# Side-chain swaps in a minibinder against a DSBA-like protein

The target was a DSBA-like thioredoxin domain-containing protein from Bacillota.

Target sequence: MEVFLMSDLEIHIDFACPFSYLGGEKYLQFLEKNNQPLDKFRFRSFQLQPNDNNQNPSYLDNRMKGSNFNSKEEYISFFNNGIGKAANELGLHYDVEHIVSKNSINAHLGLQFAIEQGKQAEYFREVMAGHWEQGKDYFDITYIEGVLRSLNLDVESFHQHLEQYKQGVADDIMLANQRGIHSVPTFYKDRVLLNGTGSDDIFETF

Starting minibinder: MEALKKFQKKLLREINKAIREGDTELADELIELFNELTEIMQDPDLMENYDEKEDRIVEAIEEEEEPSIATSARIFIKILRQ

Folding the sequences together gives this model.
């Protein structure tokens, strides 16, 4: 008789995904209000646009391309009444006009380091808030370094082991593909896939 | 979509129970059903008429006499895919 092994929860996310911010923050807030440790789970890196060449760095302009919206103001209203409303319920305030849309690779490299150093939740919150709410450029490595320093992490060590973190990102993406995960955020536990941002009712089952 | 979300939670609890009890055949079956439901819920074409499908699902489950969680999951899947 084969014993079925229980596994820890993992959440596949991309910093370039507005729903990854909502889902990750929802779960972090669930853990906090239930007095559970914020390292009870692990983030896994995923990239929706791994080949983004940074030529179109305005999130708003990118969303307007190919859309049927008549103006930027119409799109902003649509965003604020949809994703933005959900974000406001968590205390988050997306700044659609100033979001910088670039390759998320450097944000993920910092995440791999932050996970290793036990600062997963703090790093996720800082970089996501910076990107979605504050117009920060997470492709700018000096911005990532600043976040790491603010968390009392050793930036020299980050750079000395950068190839390890590149491999970590690649491994996480391979794992997502092996799991059949093609959208983020996705909660994964005991072979169960839950796509989307989740809810407290579902989180109670983890 | 209240019925589906309530059912998802119930199915997750049954998966956890099967795993705790070492019932690997049931756990495998329920996990496969859960992941198929997850896939359906991501398909906007299948979910377009959910309210009408929900009524049919509830009716079909009520016509079963004490359906297993697996039978209920299969009813959800069958009707949602129509």
């Amino acid at each position: 008789m084969e014993v079925f092994l229980m596994s820890d929860l993992e959440i596949h996310i991309d910093f370039a995904c507005p729903f990854s911010y909502l889902g990750g923050e929802k779960y972090l807030q669930f853990l906090e209000k239930n007095n559970q440790p914020l390292d009870k789970f692990r983030f896994r890196s995923f990239q929706l646009q791994p080949n983004d060449n940074n030529q179109n760095p305005s999130y708003l302009d990118n969303r307007m391309k190919g859309s049927n919206f008549n103006s930027k103001e119409e799109y902003i209203s649509f965003f604020n009444n949809g994703i933005g409303k959900a974000a406001n319920e968590l205390g988050l305030h997306y700044d659609v006009e100033h979001i910088v849309s670039k390759n998320s690779i450097n944000a993920h490299l910092g995440l791999q380091f932050a996970i290793e150093q036990g600062k997963q939740a703090e790093y996720f919150r800082e970089v996501m808030a910076g990107h979605w709410e504050q117009g920060k450029d997470y492709f700018d490595i000096t911005y990532i370094e600043g976040v790491l320093r603010s968390l009392n992490l050793d930036v020299e060590s980050f750079h000395q082991h950068l190839e390890q973190y590149k491999q970590g990102v690649a491994d996480d993406i391979m794992l997502a593909n092996q799991r059949g995960i093609h959208s983020v955020p996705t909660f994964y536990k005991d072979r169960v896939l839950l796509n989307g941002t989740g809810s407290d009712d579902i989180f109670e089952t983890f | 979509m209240e019925a589906l979300k309530k059912f998802q939670k119930k199915l997750l609890r049954e998966i956890n129970k099967a795993i705790r009890e070492g019932d690997t055949e049931l756990a495998d079956e329920l996990i496969e059903l859960f992941n198929e439901l997850t896939e359906i819920m991501q398909d906007p074409d299948l979910m377009e008429n959910y309210d009408e499908k929900e009524d049919r699902i509830v009716e079909a489950i009520e016509e079963e006499e004490e359906p297993s969680i697996a039978t209920s999951a299969r009813i959800f899947i069958k009707i949602l895919r129509q």

All structures and binding effects described here were predicted by computation, and none is an experimental finding.

Mutant 1. With L12→V made in the starting binder, which served as the first template, predicted recognition of the target deteriorated. L12, in the binder's first helix, had packed against target V192 and T205, and the mutant could not be placed with confidence. Valine is shorter than leucine and probably failed to reach as far into this surface.

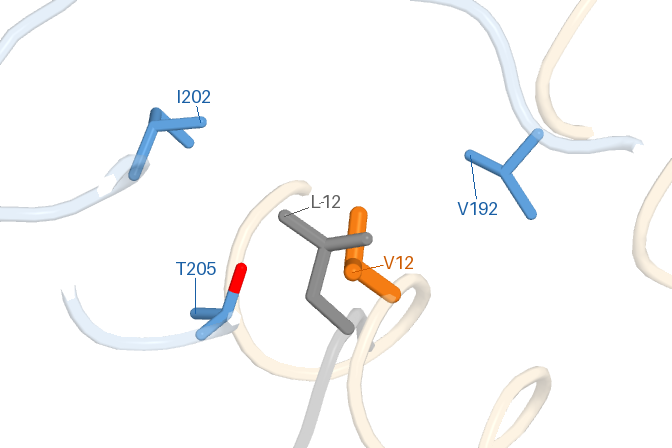
L12→V beside target V192, I202 and T205, with the old side chain gray, the new one orange and target residues blue. Throughout, dashed lines are the polar contacts of just the one model drawn; the text goes by what most predictions agree on, which may be fewer bonds.

Mutant 2. The L12→Q + N16→L + N35→V + Q42→H variant's modelled grip was looser than the template's, and its position was uncertain. Besides making binder position 12 polar, the swaps removed the amides that had hydrogen-bonded to the target: N16 to the T205 backbone, N35 to the R191 and L193 backbone, and Q42 to N195. Leucine and valine side chains cannot form such bonds, but no single swap could be blamed.

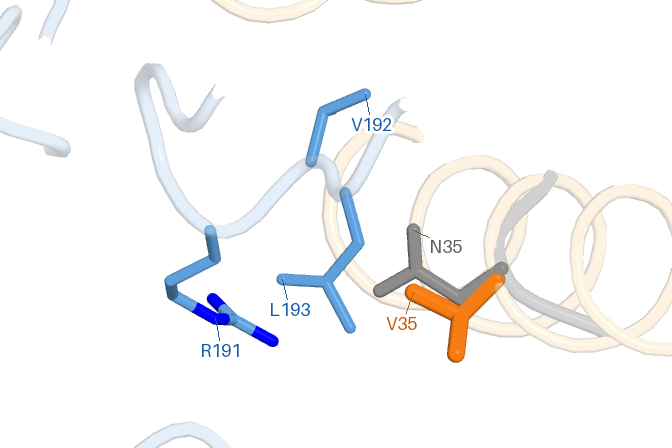
N35→V near target R191, V192 and L193, with the mutant laid onto the template's pose.

Mutant 3. When L12→A was applied, predicted binding weakened and no reliable arrangement of the complex emerged. Alanine removed most of the side chain that had rested on target V192 and T205. Together with the valine result, this suggested that the site needed leucine's hydrophobic reach.

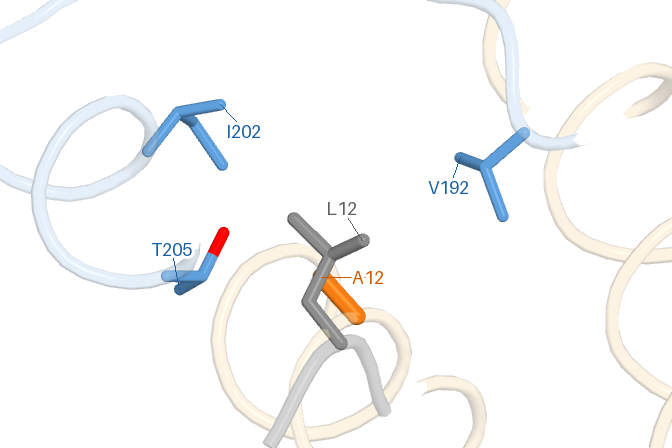
L12→A beside target V192, I202 and T205.

Mutant 4. With K9→Y + I31→M, the binder was expected to bind worse. In the template, K9 on the first helix formed salt bridges with target D201 and E204, while I31 on the second packed against target F4 and R191. Tyrosine gave up the complementary charge, and methionine replaced a branched side chain with a more flexible one. Either could have mattered, and the mutant's placement was too doubtful to say more.

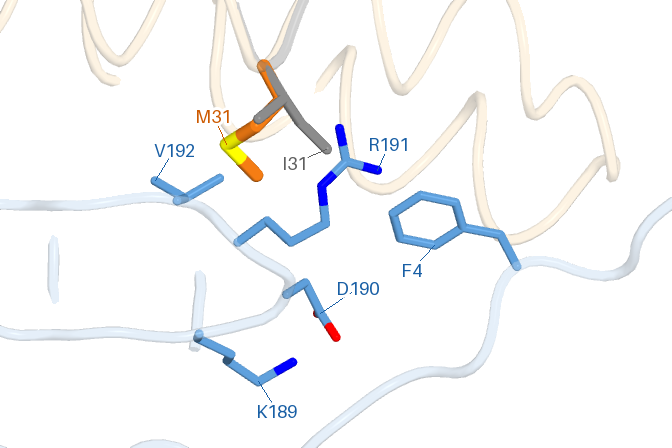
I31→M near target F4, K189, D190, R191 and V192, with the mutant laid onto the template's pose.

Mutant 5. The computed consequence of Q42→A + E65→D was weakened binding, with no dependable pose. Binder Q42, in the second helix, had packed on and hydrogen-bonded to target N195, whereas E65 lay in a loop without steady target contact. Loss of the glutamine was therefore the likelier cause, although it was not tested alone.

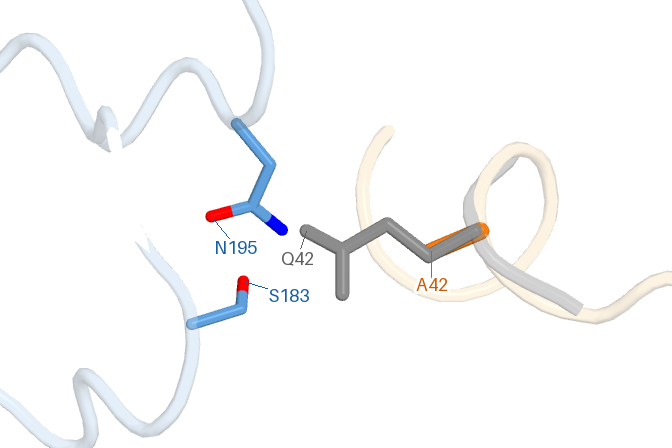
Q42→A beside target S183 and N195.

Mutant 6. With T38→S, predicted recognition improved greatly. T38, in the binder's second helix, had hydrogen-bonded to the backbone of target L193 and packed on L193 and N195. Serine kept that bond and added one to the N195 backbone. Binder Q42 also reached the N195 backbone, and L12 gained packing on target F206. Removing threonine's methyl group may have let the helix settle against the target strand while keeping the useful hydroxyl. This mutant became the template.

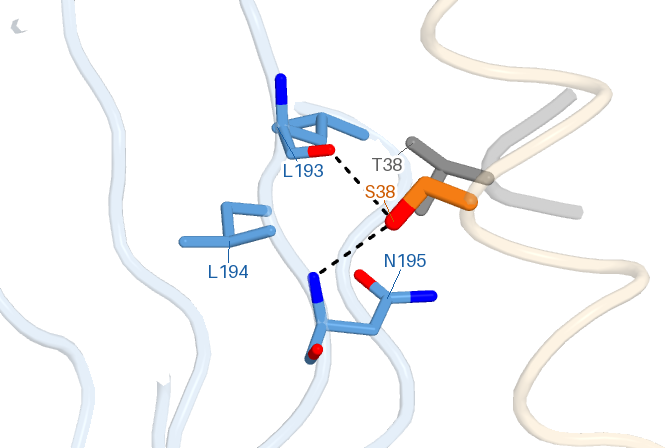
T38→S against target L193, L194 and N195.

Mutant 7. The N16→H variant's predicted grip was far looser than the template's. Binder N16 had hydrogen-bonded to the backbone of target T205, and the mutant yielded no trustworthy complex. Histidine can also donate a hydrogen bond, so the contacts did not explain so large a loss.

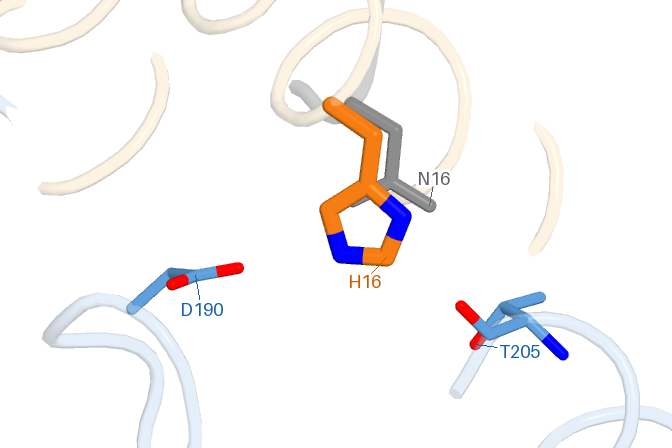
N16→H near target D190 and T205.

Mutant 8. When I19→R + Q42→Y was applied, modelled binding strengthened. I19, in the binder's first helix, had packed on target F4 and D190. Arginine formed a salt bridge with D190 and a hydrogen bond to its backbone, despite lying near the like charge of target R191. At binder position 42, glutamine had engaged only target N195. The larger tyrosine packed across S183, N195 and G196 and hydrogen-bonded to the V184 backbone. These gains apparently outweighed the packing on target F4 lost by binder residues 19, 24, 27 and 31. Neither swap could be credited alone, and both entered the template.

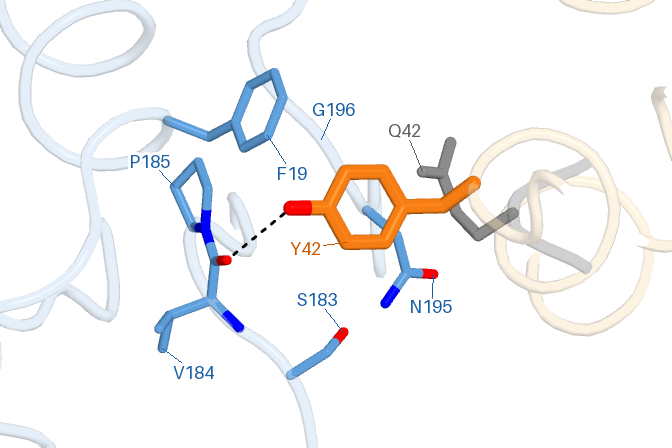
Q42→Y among target F19, S183, V184, P185, N195 and G196.

Mutant 9. With R19→K + S38→T + Y42→Q + N49→G, the binder was predicted to bind far worse. K19 kept the salt bridge to target D190 but lost arginine's packing and backbone bond. T38 lost serine's hydrogen bonds to target N195, and the backbone of binder E39 also let go of that residue. Q42 bonded to target S183 and packed on N195 but no longer reached V184 or G196. Binder position 49, in a loop, stayed out of steady contact. New packing of K9 on target I202 did not compensate. The result was consistent with the earlier benefit of serine, though the swaps were not separated.

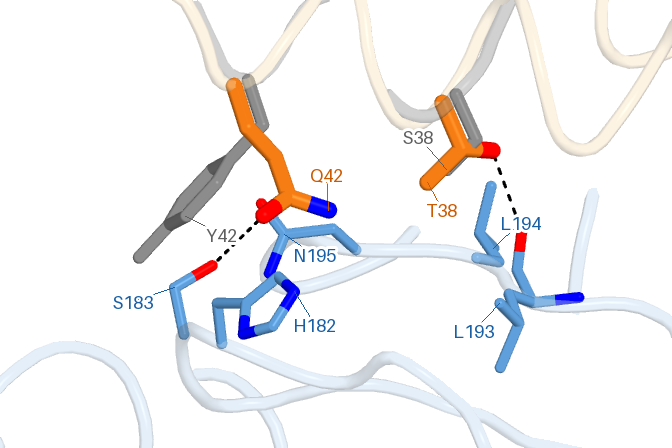
Y42→Q and S38→T near target H182, S183, L193, L194 and N195, with the old binder laid onto the new pose.

Mutant 10. The predicted consequence of L12→V + E39→V was greatly weakened binding. Binder L12 had packed on target V192, I202, T205 and F206, of which valine retained only T205, supporting the idea that it was too short. On the second helix, E39 had made a backbone hydrogen bond to target N195, which V39 only grazed. Binder S38 also lost a bond to N195. Both regions thus suffered, and their shares of the loss were unclear.

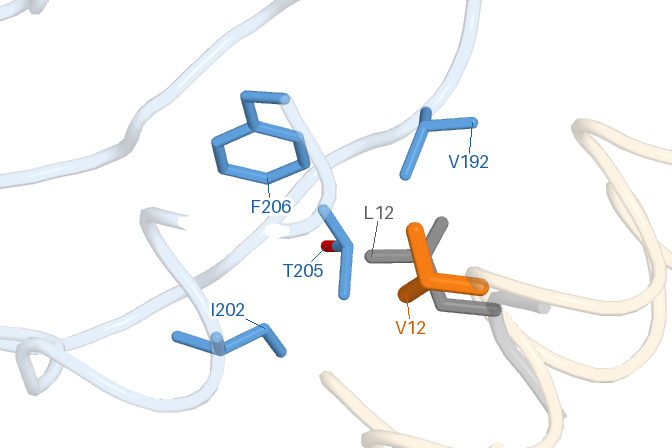
L12→V beside target V192, I202, T205 and F206.

Mutant 11. With F34→L + Y42→F, computed recognition deteriorated sharply and the binder's position became uncertain. F34, in the binder's second helix, had covered target V192 and L194, and leucine offered a smaller hydrophobic face. Phenylalanine at 42 kept the ring but lacked the hydroxyl that presumably bonded to the target V184 backbone. Either or both of these conservative swaps may have been responsible.

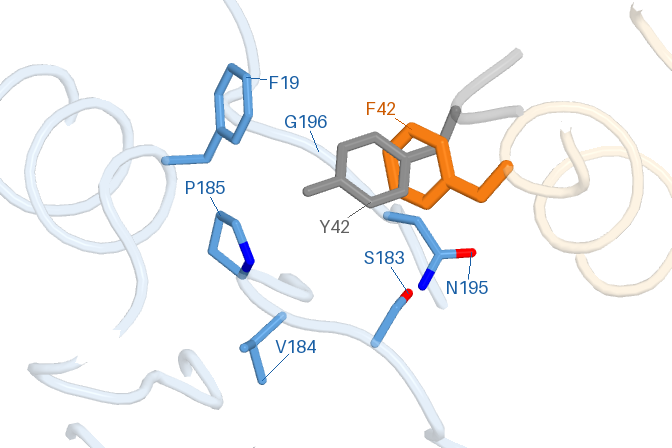
Y42→F among target F19, S183, V184, P185, N195 and G196.

Mutant 12. The N16→H variant, now built on the template carrying R19 and Y42, had a predicted grip about as tight as before. Histidine preserved asparagine's hydrogen bond to the target T205 backbone, and binder Y42 gained packing on target V184. The contrast with mutant 7 suggested that tolerance of histidine depended on the rest of the interface, perhaps because R19 and Y42 steadied it. The template was left unchanged.

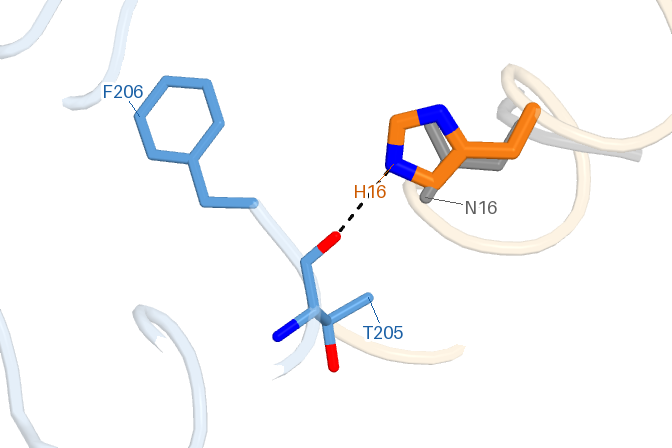
N16→H beside target T205 and F206.

Mutant 13. When R13→K + N16→H + D51→P + I61→V was applied, predicted binding strengthened. On the binder's first helix, R13 had scarcely met target T205, whereas K13 packed against it. H16 added packing on T205 to the existing backbone bond. Positions 51 and 61, in the fourth helix, had no steady target contact before or after. Binder Y42 again gained packing on target V184, while R19 lost its salt bridge to target D190. Closer packing around T205 was a plausible cause, but histidine alone had been neutral and indirect effects of the other swaps could not be excluded. All four were carried into the template.

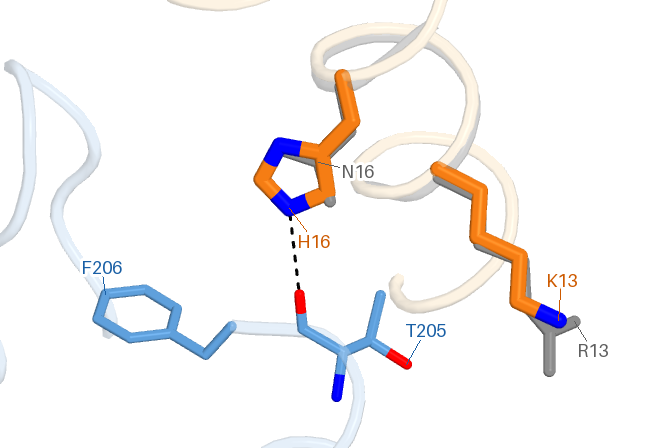
N16→H and R13→K beside target T205 and F206.

Mutant 14. With L12→M + I31→T + E39→W + Y42→L, the binder was expected to bind far worse, and no convincing pose was found. In the template, L12 packed on target I202, T205 and F206, I31 on R191, and Y42 on S183, V184, N195 and G196, while the E39 backbone bonded to N195. The swaps altered the hydrophobic shape at 12, made 31 smaller and polar, added bulk at 39 and removed the ring and hydroxyl at 42. Their effects could not be disentangled.

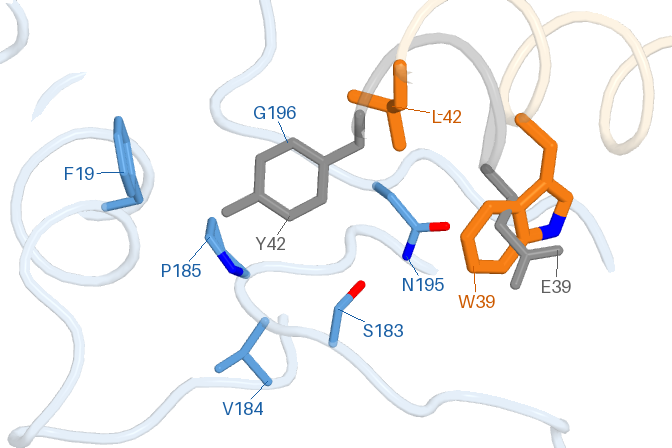
Y42→L and E39→W near target F19, S183, V184, P185, N195 and G196.

Mutant 15. The modelled consequence of L12→M + N35→W was a large loss of binding, again without a reliable placement. Binder N35 had hydrogen-bonded to the backbone of target R191 and L193 and packed on V192 and L193. Tryptophan probably could neither fit there nor reproduce the amide's bonds. Methionine may also have matched the target surface around F206 less well than leucine, but it was never tested alone.

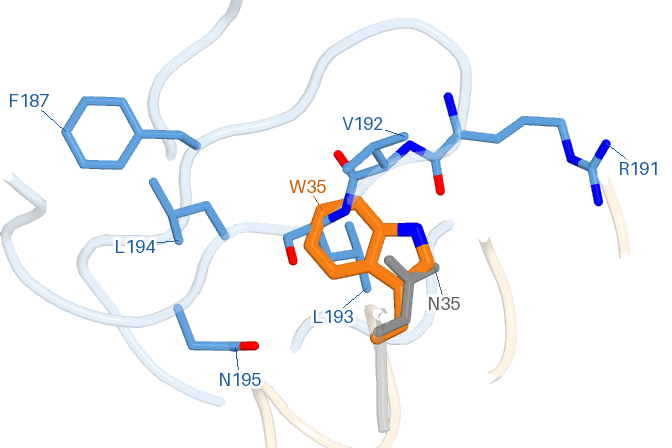
N35→W near target F187, R191, V192, L193, L194 and N195, with the mutant laid onto the template's pose.

Mutant 16. With R19→E, predicted recognition deteriorated. Binder R19 had packed on target D190 and hydrogen-bonded to its backbone, whereas glutamate made no steady contact. Its side chain could not donate that bond and was probably repelled by D190. Removing the like charge near target R191 did not make up for this.

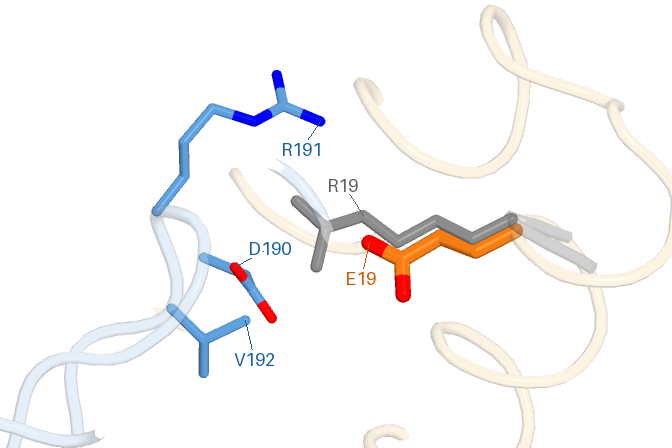
R19→E near target D190, R191 and V192.

Mutant 13 was the best design overall. It carried R13→K + N16→H + I19→R + T38→S + Q42→Y + D51→P + I61→V, had a confidently modelled interface, and was predicted to bind far better than the starting binder.

Final sequence: MEALKKFQKKLLKEIHKARREGDTELADELIELFNELSEIMYDPDLMENYPEKEDRIVEAVEEEEEPSIATSARIFIKILRQ

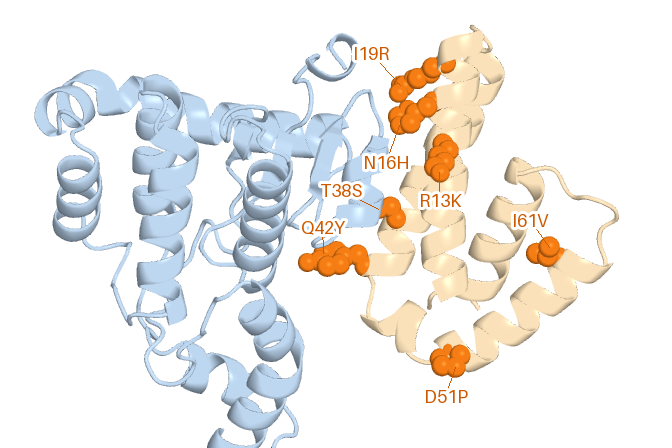
The final complex, with the target pale blue, the binder pale orange and side chains that differ from the start as orange spheres.

The predictions favored a binder whose second helix hydrogen-bonded to the target backbone from R191 to N195. The clearest preference was at binder position 38, where a small serine outperformed threonine. The best design also used an amide at 35, the backbone at 39, and a tyrosine at 42 whose ring and hydroxyl suited the target surface at S183, V184, N195 and G196. Alongside these, F34 covered target V192 and L193, and I31 and the acidic D28 met target R191, although none of these residues was varied alone.

On the first helix, the predictions favored leucine at 12 against target I202, T205 and F206, and arginine at 19 for packing and backbone bonding at target D190. The best design kept a positive K9 opposite target D201 and placed K13 and a hydrogen-bond donor at 16 against T205, with histidine acceptable only in the later templates. Packing on target F4 appeared dispensable.

Shorter side chains at binder position 12, threonine at 38 and an acid at 19 were disfavored. On the weaker evidence of combined swaps, the predictions also argued against replacing the amide at 35, shrinking F34, or removing the ring or hydroxyl of Y42.